Reshaping a nanobody against a DUF1311 protein

Our target was a DUF1311 domain-containing protein from Alphaproteobacteria. The site was a helical surface on which hydrophobic side chains lay among polar and charged ones.

The target sequence: MFATLVGLVGLAPAAWADDCANASDQATMNECADKSLKASDTELNTLYKQIEARLKDDQDTTKLLIAAQKAWIAFRDAECDFSAAGVTGGTAYPMIVLLCRDNLTQNRVKDFKGYLSCQEGDLSCPLPPVN

The starting nanobody: EVQLVESGGGLVQAGGSLRLSCAASGFTVSLNDMYWYRQAPGKEREWVAAIDIDGEINYADSVKGRFTISRDNSKNTVYLQMNSLKPEDTAVYYCNVKAFVGVTSLEDYWGQGTQVTVSS

In silico complex, binder last:
């Protein structure tokens, strides 16, 4: 008479669920916008480091990248101040600014991915080929 | 970590000269716009000189012809040669860079400053 003991193992932790999909109050929506922007900022930083590494032997092109990135920061900040002007002082203002910045940052991420994936012979690619 | 360390300040008589140094670490001087500022007691910090990423140089009107900014890329260092010093030049002198924090923001970094005192 052998009783086989079956252990219950492997309950997935529910604490990993992202509550931003169902956010309905302004404070939570502001936090979710901030989290999204931090994620796109992190991705942009990673791509920038890869572009820098590809340009390590080309200071002239590196200087152009730096100038373009400074201009992009200035544009992002001014554009998002302008686009959010109608809600200045409101409880949604932080969310509107953060979403604007996040959208522009995601577009810049797309541009950087394009530079990193240029094919050999592409005349509009600023980066040398990967060998 | 971005760091700027100024040195070369001191006490000098009017008409004299001093050479300030700004040793930089954590970034490349030749890939950034570099600035000198100064602050006299009870006054706002004011711009003095700049050398940009392309090597173009600009001065505040009050120091033109007397001060020279330069850089030595092999030492990652910026200099301010100060000639024909006047008592009005008495201030703490600061080296400054506006550098990326990540690639989505620019922040000002300052050294600790070096005191220049010009006696009449």
């Amino acid at each position: 008479m052998f009783a086989t003991l079956v252990g219950l193992v492997g309950l997935a932790p529910a604490a990993w669920a992202d509550d931003c999909a169902n956010a309905s109050d302004q404070a939570t929506m502001n936090e979710c916008a901030d989290k999204s922007l931090k994620a796109s900022d992190t991705e942009l930083n990673t791509l920038y480091k890869q572009i820098e590494a590809r340009l390590k032997d080309d200071q002239d092109t590196t200087k152009l990248l730096i100038a373009a990135q400074k201009a992009w920061i200035a544009f992002r900040d001014a554009e998002c101040d302008f686009s959010a002007a109608g809600v200045t002082g409101g409880t949604a203002y932080p969310m509107i600014v953060l979403l604007c910045r996040d959208n522009l940052t995601q577009n810049r991420v797309k541009d950087f991915k394009g530079y990193l994936s240029c094919q050999e012979g592409d005349l509009s690619c600023p980066l040398p080929p990967v060998n | 970590e971005v760091q700027l360390v100024e040195s070369g300040g001191g006490l000098v008589q009017a008409g004299g000269s001093l050479r300030l140094s700004c040793a930089a670490s954590g970034f490349t001087v030749s890939l950034n716009d570099m600035y000198w500022y100064r602050q006299a007691p009870g006054k706002e910090r004011e711009w003095v000189a700049a050398i940009d990423i392309d090597g173009e140089i600009n001065y505040a009107d009050s120091v033109k012809g007397r001060f020279t900014i330069s850089r030595d890329n092999s030492k990652n260092t910026v200099y301010l040669q100060m000639n024909s010093l006047k008592p009005e030049d008495t201030a703490v002198y600061y080296c400054n860079v506006k550098a990326f924090v990540g690639v989505t923001s620019l922040e000002d970094y300052w050294g600790q400053g070096t005191q220049v005192t010009v006696s009449s």

Every structure and every ranking here came from computational prediction, with nothing measured. Residues were numbered sequentially along each chain, not by an antibody scheme.

At the start, the binder's Leu31 in CDR1 and Ile53 in CDR2 lay against the target around Lys63 and Ile66. CDR3 covered the rest of the site with Phe100, Val103, Thr104 and Leu106. Each new design was built from the best design so far and compared with it.

1. We began with S30W and D33N in CDR1. Ser30 had only grazed the target's Gln59 and Lys63, and Asp33 its Lys70. The design ranked far worse and was dropped. It had no reliable binding pose, so contacts could not explain the result, though losing a negative charge near Lys70 may have contributed.

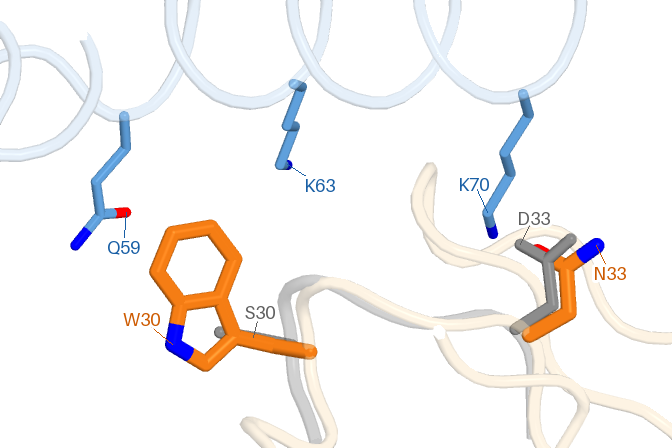
S30W and D33N beside target Gln59, Lys63 and Lys70, with old side chains in gray, new ones in orange and target residues in blue. Only one of the repeated predictions is pictured each time, with dashes for its possible hydrogen bonds; the text goes by what most predictions agree on, which may be fewer bonds.

2. Next came F100Y and L106K in CDR3. Phe100 had rested on the target's Ile66, Gln69, Lys70 and Ile73, and Leu106 on Lys70. This pair ranked far worse, and the binder could not be placed with confidence. A hydroxyl may have suited the greasy patch poorly, or the new lysine may have repelled Lys70.

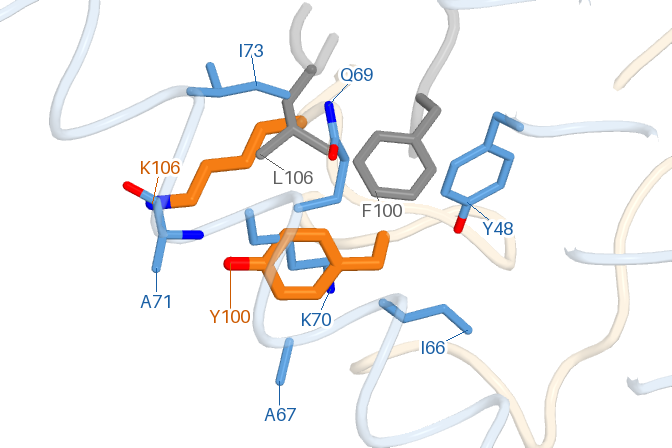
F100Y and L106K, laid onto the earlier design's pose, near target Ile66, Gln69, Lys70 and Ile73.

3. S30R and F100L changed the serine near target Gln59 and Lys63, and the ring spanning target Ile66 to Ile73. The result ranked far worse. Arg30 leaned on Gln59, while Leu100 kept Gln69 and Lys70 but lost both isoleucines, and the binder's Ile53 also left Ile66. Poorer hydrophobic coverage was a likely cause, perhaps compounded by positive charge near Lys63.

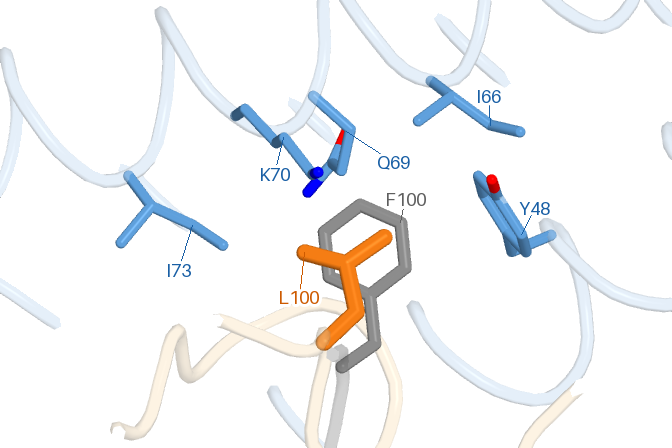
F100L with target Tyr48, Ile66, Gln69, Lys70 and Ile73.

4. D33S and L106R altered two neighbours of target Lys70, the aspartate that skimmed it and the leucine that lay against it. The design ranked far worse, with no trustworthy pose. Removing an acid and adding a base beside a lysine was plausibly unfavorable.

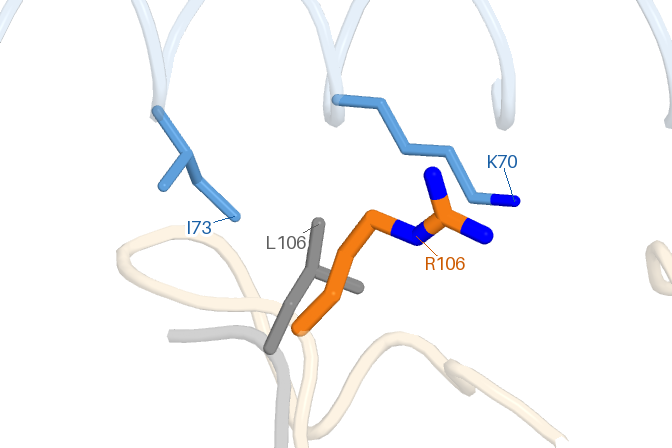
L106R, laid onto the earlier design's pose, with target Lys70 and Ile73.

5. D33N and L106F changed the same two neighbours of target Lys70. Again the design ranked far worse and its pose was uncertain, so the starting nanobody remained the best design so far. No basic residue had been added, which suggested that the lost acid, the bulkier ring or both were enough to do harm.

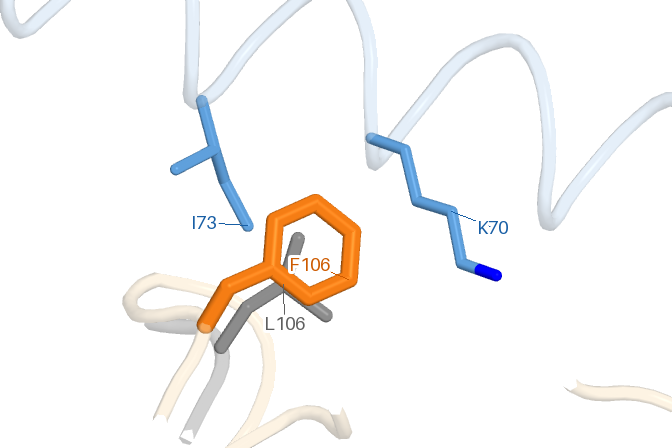
L106F beside target Lys70 and Ile73.

6. I53V shortened the CDR2 side chain that had touched target Lys63 and Ile66, and V101E changed a CDR3 residue with no steady target contact. This design ranked better, and both replacements were carried forward. Val53 traded its packing for a backbone hydrogen bond to Lys63, while Glu101 still had no steady partner. The gain may have come from that bond, or from longer-range attraction between the glutamate and the site's lysines.

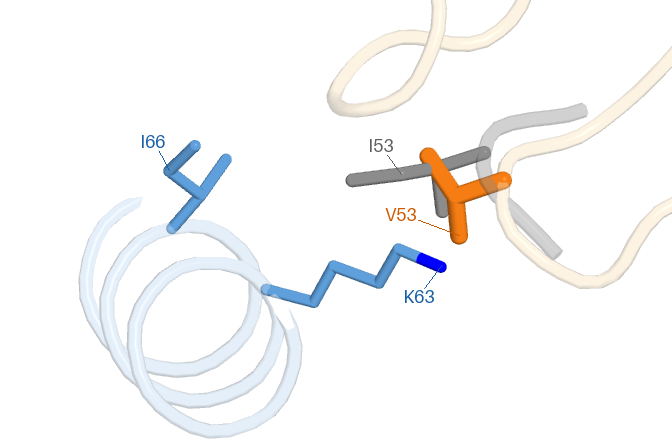
I53V with target Lys63 and Ile66.

7. On that background came L31Q and V53N. Leu31 had nestled among the target's Gln59, Thr62, Lys63 and Ile66, and Val53 had its backbone bond to Lys63. The pair ranked worse and was not kept. Gln31 retained only Ile66, and Asn53 scarcely reached Lys63, so either loss could have been responsible.

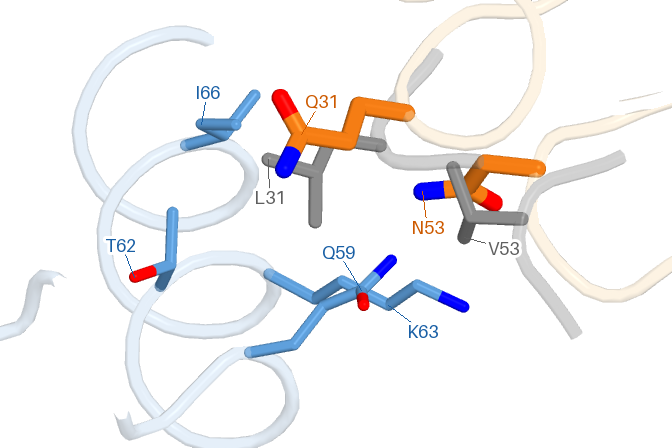
L31Q and V53N with target Gln59, Thr62, Lys63 and Ile66.

8. L31P changed the same leucine, together with T104S in CDR3. Thr104 had pressed against target Asp41 and Trp72, with a hydrogen bond to Asp41 and a backbone one to Arg76. This design ranked far worse. Ser104 preserved the hydrogen bonds but lost the packing, presumably for want of threonine's methyl group, and Pro31 met only Ile66. Thinner packing at both ends of the site was the likely trouble.

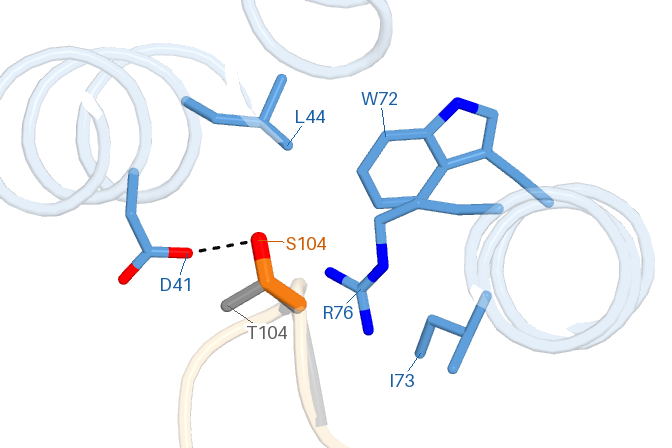
T104S with target Asp41, Leu44, Trp72, Ile73 and Arg76.

9. L31I swapped the leucine on target Gln59, Thr62, Lys63 and Ile66 for its isomer, and K98R changed a CDR3 lysine that brushed target Lys70. Together they ranked worse. Ile31 lost Thr62 and Lys63, Arg98 stayed marginal, and the binder's Val103 stopped packing against Gln69. This suggested that position 31 depended on shape as well as hydrophobicity, although the arginine could have shared the blame.

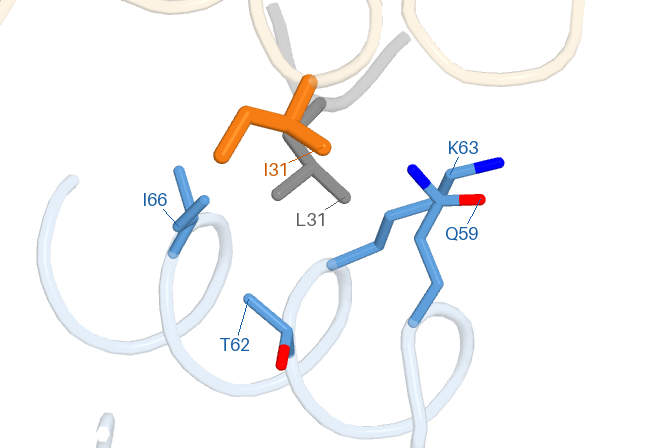
L31I with target Gln59, Thr62, Lys63 and Ile66.

10. S30G and L106G removed the side chains of the serine bordering target Gln59 and Lys63 and the leucine covering target Lys70. The design ranked far worse, and no dependable pose emerged. Lost packing on the lysine or floppier loops might have accounted for it.

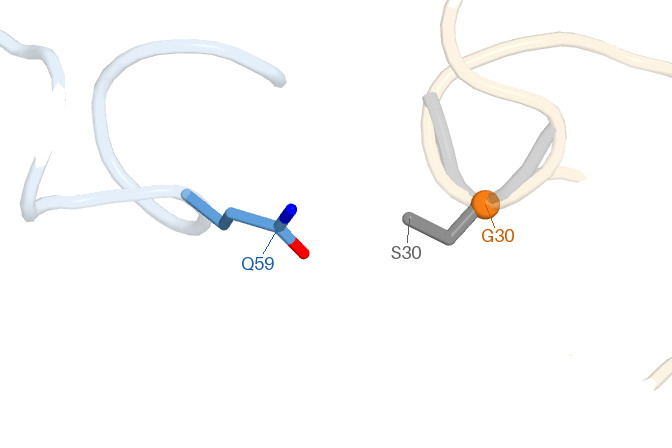
S30G, laid onto the earlier design's pose, near target Gln59.

11. L31D and N32Y sat side by side in CDR1, where Leu31 had covered the patch from target Gln59 to Ile66 and Asn32 had just reached Lys70. This one ranked worse. Tyr32 gained packing on Lys70, but Asp31 held only Ile66. Like every other substitute for Leu31, aspartate covered less of the patch, which probably outweighed anything the tyrosine offered.

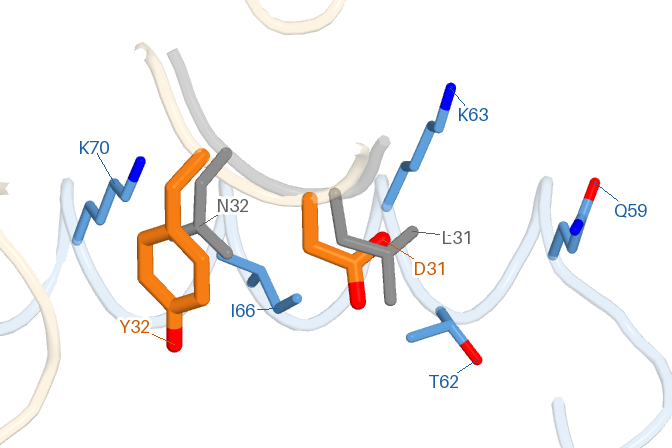
L31D and N32Y with target Gln59, Thr62, Lys63, Ile66 and Lys70.

12. S30W and F100L recombined two earlier replacements, at the serine skirting target Gln59 and Lys63 and the ring on target Ile66, Gln69, Lys70 and Ile73. The combination ranked worse. Trp30 settled on Gln59 and Lys63, the binder's Lys98 gained a backbone hydrogen bond to Lys70, and its Leu106 reached Ile73. Yet Leu100 again missed both isoleucines, a loss the added contacts apparently could not offset.

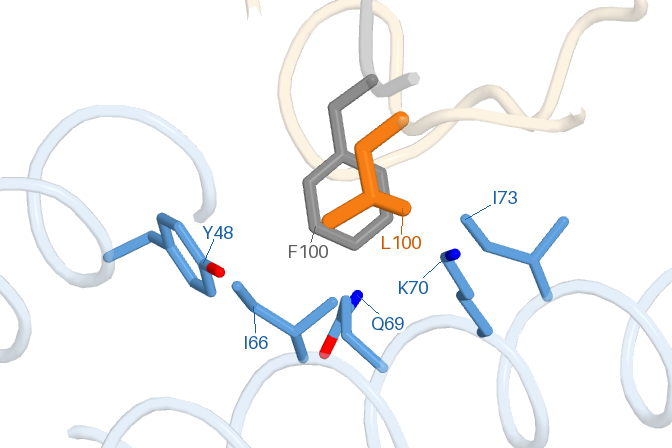
F100L among target Tyr48, Ile66, Gln69, Lys70 and Ile73.

13. V103K and T104K changed adjacent CDR3 residues. Val103 had lain on target Leu44, Asn45, Tyr48 and Gln69, with backbone hydrogen bonds to Asn45 and Gln69, while Thr104 had engaged Asp41, Trp72 and Arg76. The design ranked far worse, leaving design 6 as the best design so far. There was no reliable pose to inspect, but long, positive side chains probably fitted badly on this partly hydrophobic surface near Arg76.

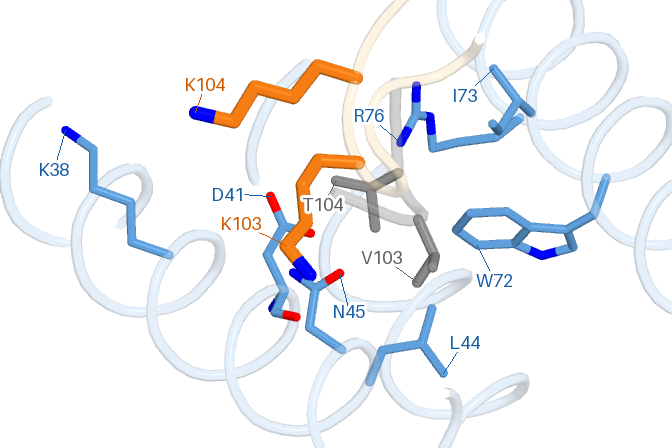
V103K and T104K, laid onto the earlier design's pose, near target Asp41, Leu44, Asn45, Trp72 and Arg76.

14. K98E and G102S involved CDR3 residues in only glancing contact, Lys98 with target Lys70 and Gly102 with target Asn45. The design ranked better, and both replacements were kept. The new residues touched those partners just as lightly, so contacts did not explain the gain. Reversing the charge may have eased repulsion from Lys70, or serine may have steadied the loop.

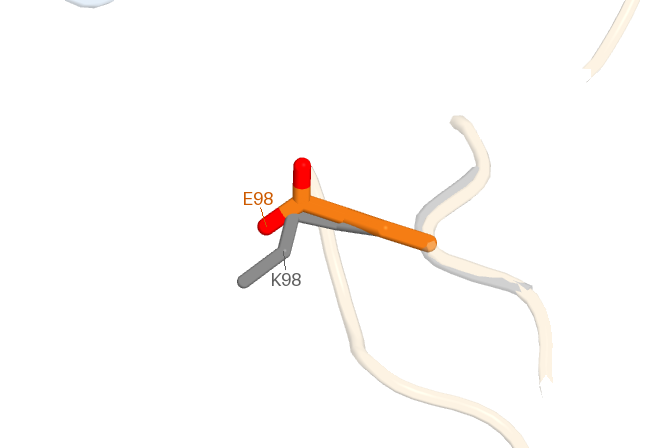
K98E, with no target residue close enough to be drawn.

15. N32E changed the CDR1 asparagine at the fringe of target Lys70, and V103F the CDR3 valine on target Leu44, Asn45, Tyr48 and Gln69. This pair ranked better and was carried forward. Glu32 formed a salt bridge with Lys70. Phe103 kept the backbone hydrogen bonds and lay against Asn45, Tyr48 and Lys49, while the binder's Thr104 took over the contact with Leu44. Both the charge pairing and the broad ring plausibly helped, but neither was tested alone.

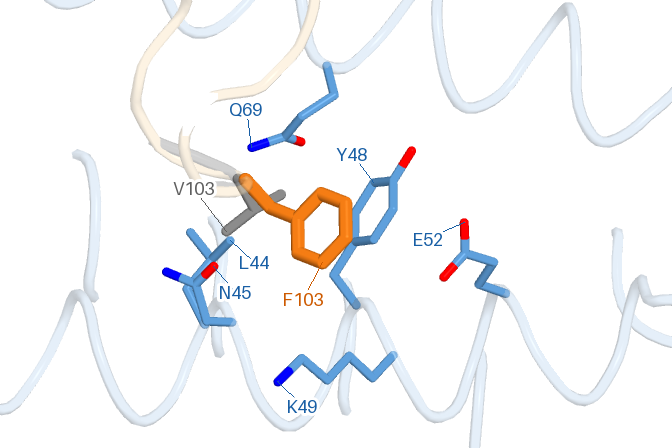
V103F with target Leu44, Asn45, Tyr48, Lys49, Glu52 and Gln69.

Design 15 was the best overall and ranked far better than the start, with a confidently predicted interface. It carried N32E, I53V, K98E, V101E, G102S and V103F.

Its sequence: EVQLVESGGGLVQAGGSLRLSCAASGFTVSLEDMYWYRQAPGKEREWVAAIDVDGEINYADSVKGRFTISRDNSKNTVYLQMNSLKPEDTAVYYCNVEAFESFTSLEDYWGQGTQVTVSS

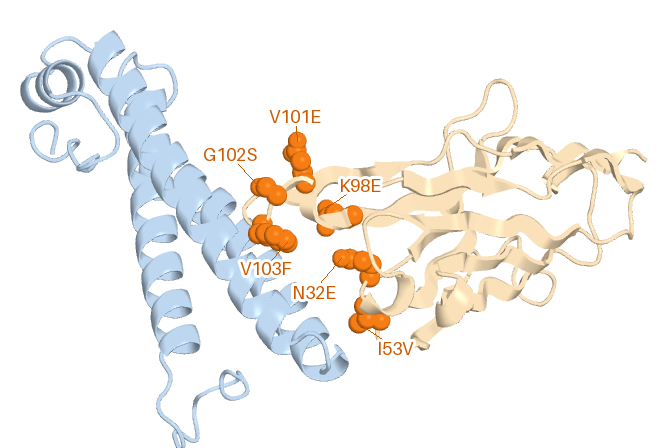
The whole final complex, with the target in pale blue, the binder in pale orange and side chains that differ from the start as orange spheres.

So what did this target want from a binder? The predictions favored well-fitted hydrophobic side chains: leucine at binder position 31 against target Gln59, Thr62, Lys63 and Ile66, phenylalanine at 100 bridging Ile66 and Ile73, and leucine at 106 on Lys70. At 103 they accommodated an aromatic ring beside target Tyr48, anchored by backbone hydrogen bonds to Asn45 and Gln69. At 104 they favored threonine, which in the final model lay on target Asp41, Leu44 and Trp72 and made a backbone hydrogen bond to Arg76.

Around that core, the predictions leaned toward negative charge. Every improvement included a new glutamate, although only the binder's Glu32 formed a salt bridge, and every design that removed its Asp33 ranked far worse. Because replacements came in pairs, these remained patterns rather than isolated effects. They argued against adding positive charge near target Lys70 or Arg76, trimming the binder's side chains at 100, 104 or 106, and reshaping its Leu31.